The target is a bacterial protein containing a plant heme peroxidase family domain.

Target sequence: MMLDKAQLLGLTAPEMTVLVGGMRALGISSDNNGVFTETPGKLTNDFFVNLLDMNVEWKPSAKKVYEATDRSTGDKVRTATRVDLVFGSNSQLRALAEVYASDDGKEKFVNDFISAWNKVMNADLL

Starting antibody Fv, with heavy (HC) and light (LC) chains each numbered sequentially: VH: QVHLQQSGAELLRPGTSVKMSCKASGYNFIGGLYGWTKQRPGHGLEWIGDIPPLFGTINYNEKFKGKATLTADKSSSTAYMQFSSLTSEDSAIYYCARWGLDIESFEPKSYWGQGTSVTVSS VL: DIILTQDELSNPVTSGESVSISCRSSKSLLNDNGNTYLNWFLQRPGQSPQLLIYLVKHRSSGVSDRFSGSGSGTDFTLEISRVKAEDVGVYYCQQVYNGKRTFGGGTKLEIK

Predicted complex (target, then binder):
Amino acid sequence: MMLDKAQLLGLTAPEMTVLVGGMRALGISSDNNGVFTETPGKLTNDFFVNLLDMNVEWKPSAKKVYEATDRSTGDKVRTATRVDLVFGSNSQLRALAEVYASDDGKEKFVNDFISAWNKVMNADLL
Amino acid sequence: QVHLQQSGAELLRPGTSVKMSCKASGYNFIGGLYGWTKQRPGHGLEWIGDIPPLFGTINYNEKFKGKATLTADKSSSTAYMQFSSLTSEDSAIYYCARWGLDIESFEPKSYWGQGTSVTVSS
Amino acid sequence: DIILTQDELSNPVTSGESVSISCRSSKSLLNDNGNTYLNWFLQRPGQSPQLLIYLVKHRSSGVSDRFSGSGSGTDFTLEISRVKAEDVGVYYCQQVYNGKRTFGGGTKLEIK
């Protein structure tokens, strides 16, 4: 479904992945869902690092909203939408998220985001 | 939700300049492309140019190169258009619009401001 | 330069009828990637333009299914079925190519 929309726009799965992770890093969201960074506005890989954090448990919280609860403290630490969580649950997209979450993936993420972003802005859509 | 608030109506003399503003709220300013469109009475919509506040190319309609200057201020979430050497032909409503890719739907979205009326008269 | 030509409707439309609005391009709008960046906007009286259709035929979210777009190459059509009072306004086609945008001259829809 989301991959079909990306294909309509001429975007590959890696391009879709970095666009979501990068836009979330920039703080682009409704109600702060998916903004997993303490530094919104900076192109860090925090979205991927925190999405894949094994110390949290994701559960439905409200209509189309999910909460992460810290397994050790029980504290609610993050919120997300289904779009955010697909990068942790879909096997193809999770593999991409793991690449960008790595220390070796930080520079790759930034470069791939800039490339995908320029592609979208030059896509002639509107 | 995205809201674009444009600056108020202007009454100006020929030969002067005007700088119009377009303040964005509701989504992150840097996540979109901001374009400007002219509408004279009896004439349809005419694209002037657009600017990506984060990075990318500023594009101008050739007709408006040297006439219009687009800028953006990330700290105030505001896009600007300056028009120089005003004539009566510049009397029009000027719209700003934001387009961007919506993360949740992967759908292109377009949002328009209310327009700024510019009147150039002696 | 790309020029988009829209014909005027000769008469006001009767409420409940269907109407077709044409848009013709001076050059083919088919891009190398197989996409055609032809959009439709509606400007209701006293309002700002709003997006109806993108990529020739895809309705923007919230747009009634009474609106449908079609066409290819140089010839494009917006169909409006069961026309209502809320459909009154000016319809513009728009093309985007290499970061540059062109609007058609507009087609005014009036209901008698």

All structures and binding outcomes here are computational predictions, and none has been measured.

## Mutant 1

Q: Do HC S105T and F106L, in CDR-H3, undermine the starting design's binding?

A: No, the mutant is predicted to keep pace, so the start remains the working design. Leucine loses phenylalanine's contacts with target L9, L11 and V20 but reaches K5. The threonine's backbone gains a hydrogen bond to K5, perhaps compensating.

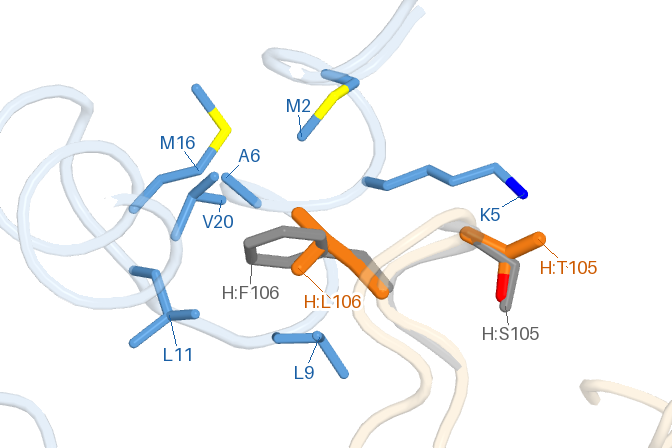
HC F106L and S105T near target M2, K5 and M16, with old side chains gray, new ones orange and target residues blue. Only one of the repeated predictions is pictured each time, with dashes for its possible hydrogen bonds; the discussion ignores those that don't recur across predictions.

## Mutant 2

Q: How does HC L54V with W99V stack up against the working design?

A: It is roughly level in predicted binding and is not kept. HC V54 loses target W117, and HC V99 trades V120, L125 and L126 for D124. The pose shifts and HC L33 and P52 meet W117, possibly making up for the smaller side chains.

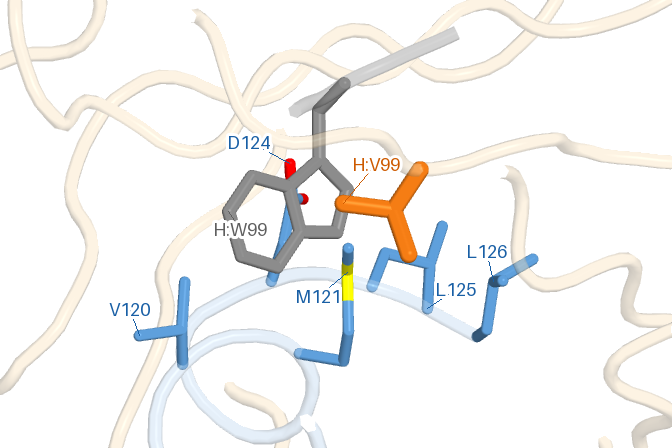
HC W99V with target V120, M121 and D124.

## Mutant 3

Q: What is the binding outcome of HC G31V with F106Y?

A: Predicted binding is severely impaired, and both edits are dropped. Tyrosine hydrogen-bonds to the target M16 backbone but loses A6 and L9, while valine settles against M23 and I28. A hydroxyl may suit this greasy patch poorly, or valine may crowd a spot where glycine fits.

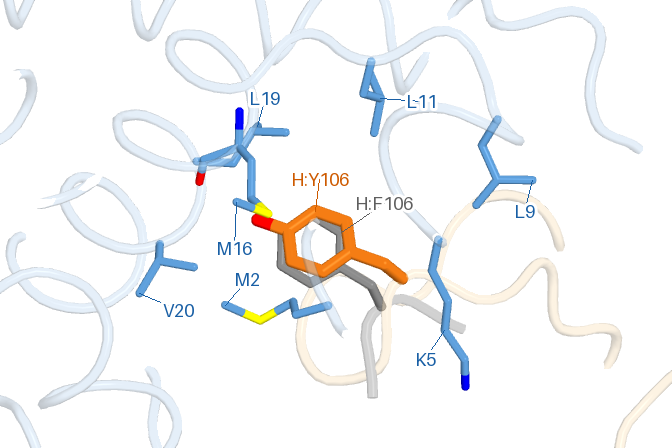
HC F106Y with target L11, M16 and V20.

## Mutant 4

Q: What do HC G56A and LC N98F do to binding?

A: They leave predicted binding about unchanged and are set aside. Alanine loses glycine's faint contact with target N118. In CDR-L3, a backbone hydrogen bond to target D124 gives way to phenylalanine packing on D124 and L125, apparently a fair exchange.

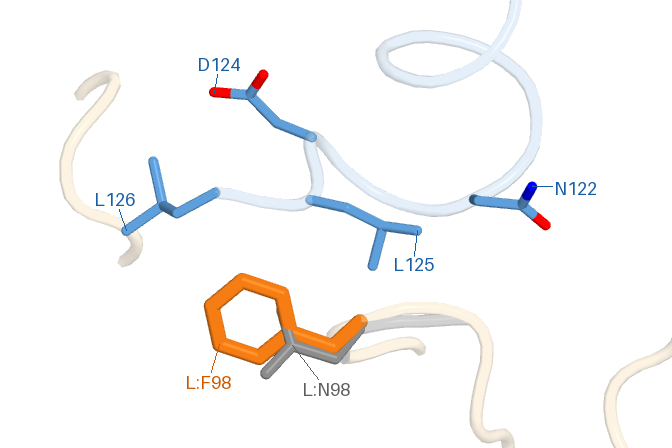
LC N98F near target D124 and L125, with the old binder overlaid on the new pose.

## Mutant 5

Q: Do HC N28Y and L54M undermine what the working design does well?

A: No, the mutant keeps pace in the prediction, without replacing it. In CDR-H1, tyrosine still touches target I28 but loses the hydrogen bond to the L26 backbone. In CDR-H2, flexible methionine adds target F113 to L26 and W117, which may offset that loss.

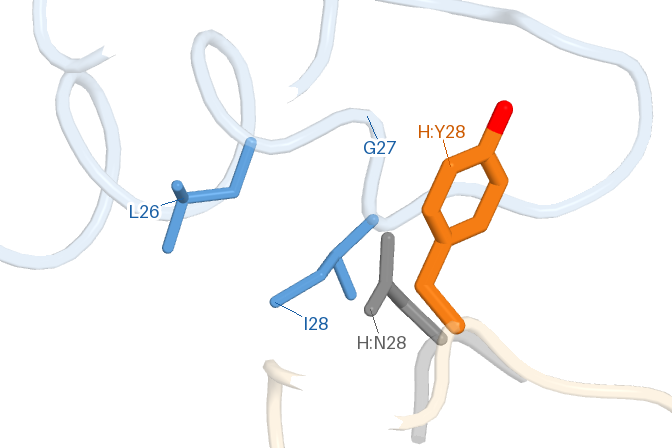
HC N28Y with target L26, G27 and I28.

## Mutant 6

Q: How does LC N35D with V96Y compare with the working design?

A: Modelled binding is roughly level, so neither edit stays. Aspartate only grazes the target. Tyrosine leaves target L126, packs along N122 to D124 and hydrogen-bonds to the N122 backbone, but LC N98 and G99 lose their bonds to D124.

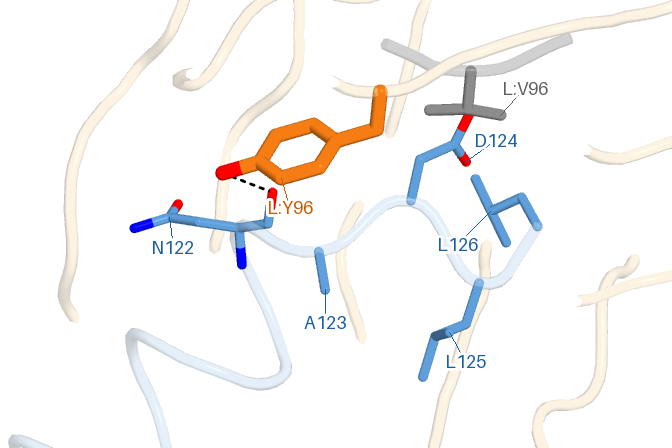
LC V96Y with target N122, A123 and D124.

## Mutant 7

Q: How would you characterise binding after HC E104H and LC V96N?

A: It is predicted to be impaired, and the mutant is discarded. Histidine gives up glutamate's salt bridge to target R24 and hydrogen bond to T81. Asparagine gains a bond to the target L126 backbone but leaves D124. The missing charge pair is a plausible, though not isolated, cause.

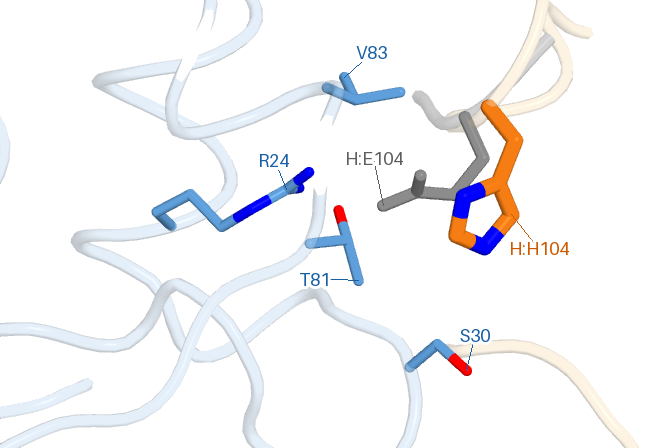
HC E104H with target R24, T81 and V83.

## Mutant 8

Q: What effect do HC F106W and LC N31R have on binding?

A: They enhance predicted binding, and this becomes the working design. Tryptophan spreads its larger ring over the target's hydrophobic patch, gaining K5 and L19 while leaving A6 and L9. In CDR-L1, arginine forms a salt bridge with target D124 where asparagine had no steady contact. Either edit could be responsible.

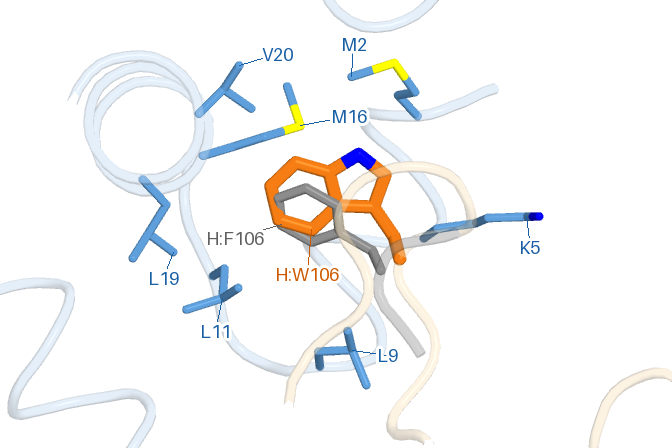
HC F106W with target M2, L11, M16, L19 and V20.

## Mutant 9

Q: Do HC F55I and LC V96H undermine the working design?

A: No, they are expected to keep pace, though they are not adopted. Isoleucine retains target I114 but loses F113, W117 and N118. HC L54 picks up F113, and histidine bonds to the target L126 backbone, which may cushion the loss of the ring.

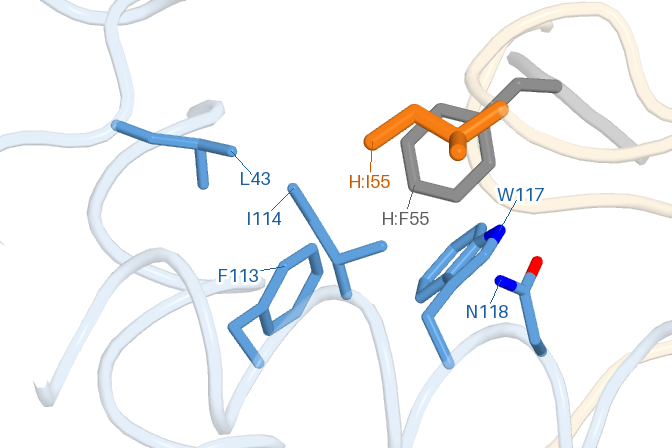
HC F55I with target F113, I114 and W117.

## Mutant 10

Q: How does HC P108L with LC V96I stack up?

A: It is ahead in predicted binding and becomes the working design. The pose shifts: leucine meets target V120 where proline touched L126, and isoleucine moves from D124 and L126 to N122 and A123. HC L33 and P52 reach target W117. The gain may reflect this overall reseating.

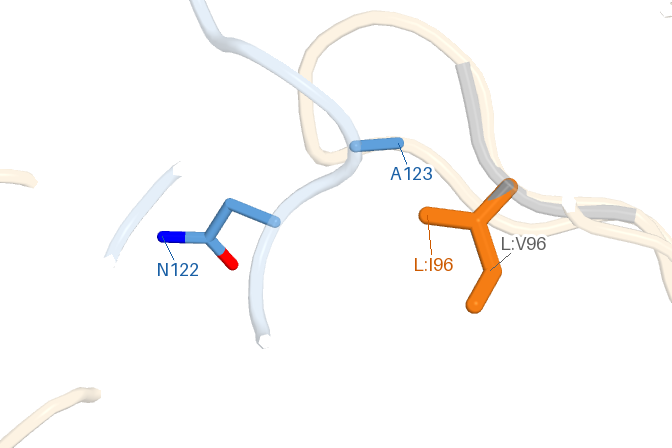
LC V96I near target N122 and A123, with the old binder overlaid on the new pose.

## Mutant 11

Q: What is the binding outcome of HC L54V with I103F?

A: Computed binding is impaired, so both are dropped. Valine loses target L26 and F113, leaving no steady contact. Phenylalanine trades target V20 for L19, which HC L101 loses. Mutant 2 tolerates HC L54V, suggesting that either the ring fits poorly or leucine matters more in this pose.

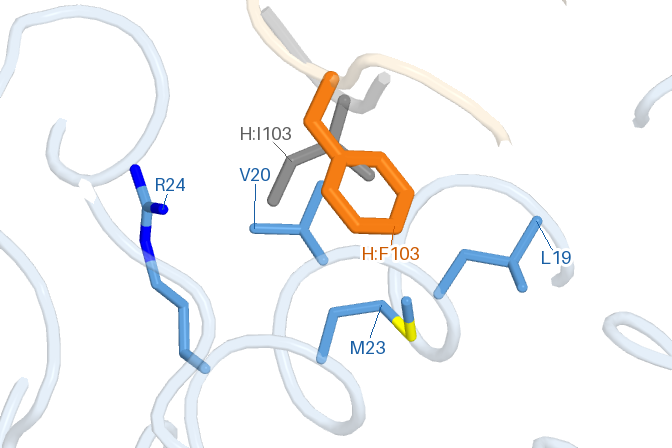
HC I103F with target L19, V20 and M23.

## Mutant 12

Q: What do HC L101N and LC L55N do to binding?

A: They impair predicted binding and are not kept. HC N101 replaces packing on target L19 and V120 with bonds to the V120 and A123 backbones, LC N55 loses target L9, and the pose shifts. Polar amides seem poor substitutes for leucine against these nonpolar side chains.

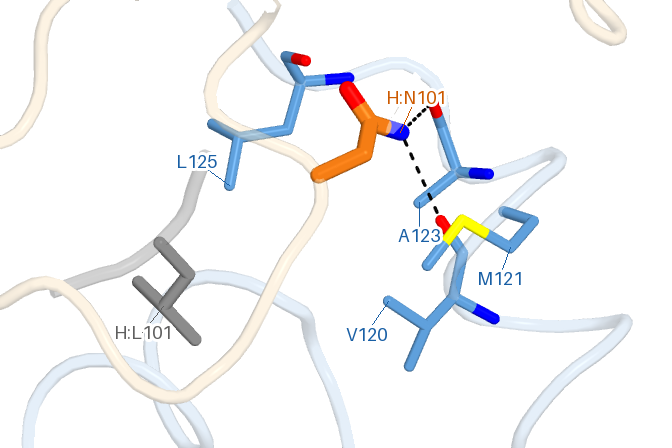
HC L101N near target V120 and A123, with the old binder overlaid on the new pose.

## Mutant 13

Q: Do LC D32S and N35V, in CDR-L1, undermine the working design?

A: No, they are predicted to build on it, and both are carried forward. Serine brushes target L125, where aspartate had no steady contact. Valine loses a hydrogen bond to the target L9 backbone and only skims L9 and G10. These contacts hardly explain the gain, though elsewhere HC W99 gains target M121, HC I103 regains R24 and LC R31 reaches L125.

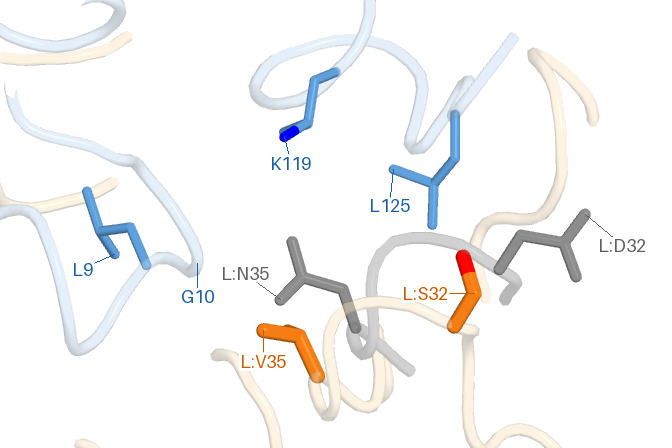
LC N35V and D32S with target L9, G10 and L125.

## Mutant 14

Q: How does HC F55Y with I103T measure up?

A: It falls behind in modelled binding, and the working design stands. Tyrosine keeps target I114 and reaches L43 but loses F113 and W117. Threonine keeps target V20 and M23 and hydrogen-bonds to R24. Both edits bring hydroxyls to largely hydrophobic surfaces, which may cost more than that bond returns.

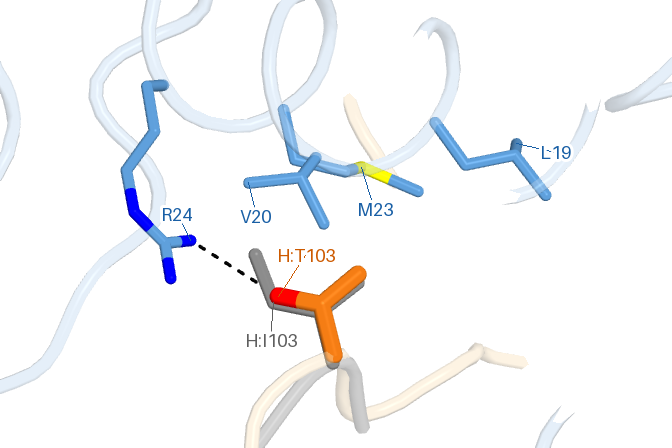
HC I103T with target V20, M23 and R24.

## Mutant 15

Q: How would you characterise binding after HC N28S and W106D?

A: Predicted binding is impaired, and neither edit stays. Serine loses the bond to the target L26 backbone, as tyrosine does without net harm in mutant 5. Aspartate abandons tryptophan's whole patch and touches only target M1 in a shifted pose, making this small, charged residue the likelier cause.

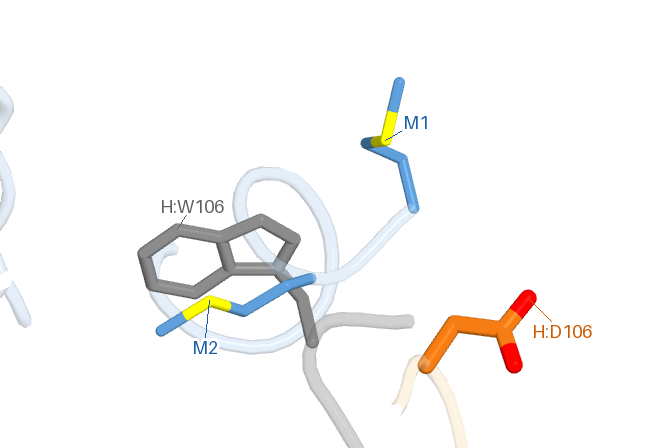
HC W106D near target M1 and M2, with the old binder overlaid on the new pose.

## Mutant 16

Q: What effect do HC L101V and W106V have?

A: They sharply impair predicted binding and are discarded. HC V101 trades target L19 for L9 and V120, while HC V106 retains only K5 and M16 of tryptophan's broad footprint. Being hydrophobic is apparently not enough, and reach probably matters too.

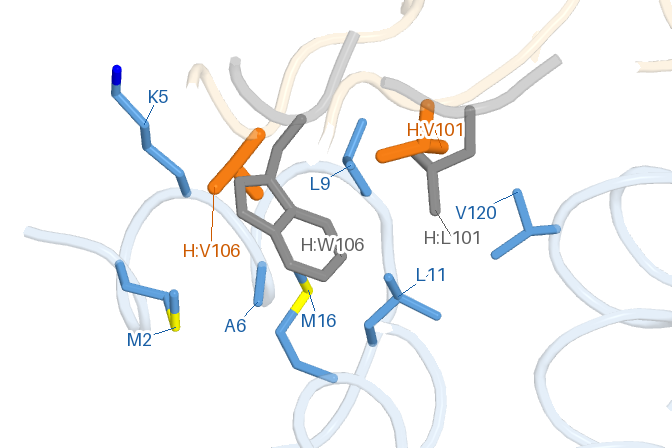
HC W106V and L101V with target K5, L9, M16 and V120.

## What the target wants

The best design is mutant 13, predicted to bind far better than the start. It carries HC F106W and P108L with LC N31R, D32S, N35V and V96I.

Final sequence: VH: QVHLQQSGAELLRPGTSVKMSCKASGYNFIGGLYGWTKQRPGHGLEWIGDIPPLFGTINYNEKFKGKATLTADKSSSTAYMQFSSLTSEDSAIYYCARWGLDIESWELKSYWGQGTSVTVSS VL: DIILTQDELSNPVTSGESVSISCRSSKSLLRSNGVTYLNWFLQRPGQSPQLLIYLVKHRSSGVSDRFSGSGSGTDFTLEISRVKAEDVGVYYCQQIYNGKRTFGGGTKLEIK

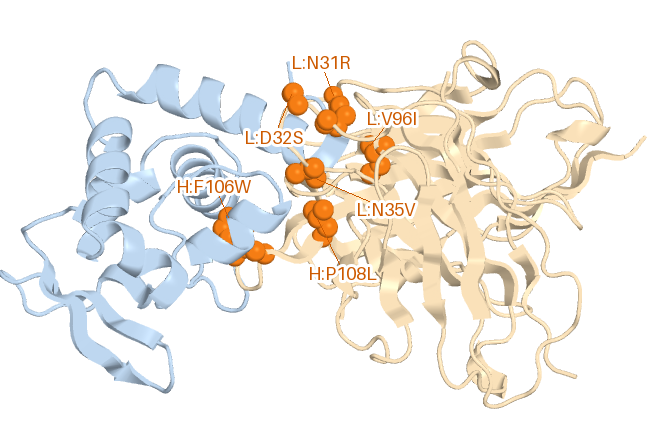
The final complex, with the target pale blue, the binder pale orange and side chains that differ from the start as orange spheres.

Since the edits come in pairs, individual preferences are inferences. The predictions favor a hydrophobic CDR-H3, with tryptophan at HC 106 covering target M2, L9, L11, M16, L19 and V20. Aliphatic side chains fill in around it: HC L101 on target L19, HC I103 on V20 and M23, and HC L108 on L9. HC E104 supplies a negative charge for target R24.

Nonpolar HC L33, P52, L54 and F55 cover the target surface around F113 and W117, with some tolerance for substitution. The light chain holds the target's C-terminal tail through LC I96 on N122 and A123 and backbone hydrogen bonds from LC N98 and G99. LC R31 ends up on target A123 and L125 rather than in its earlier salt bridge.

The predictions argue against aspartate, valine or tyrosine at HC 106, asparagine or valine at HC 101, phenylalanine or threonine at HC 103, and losing the charge at HC 104. New hydrogen bonds do not reliably make up for lost hydrophobic packing.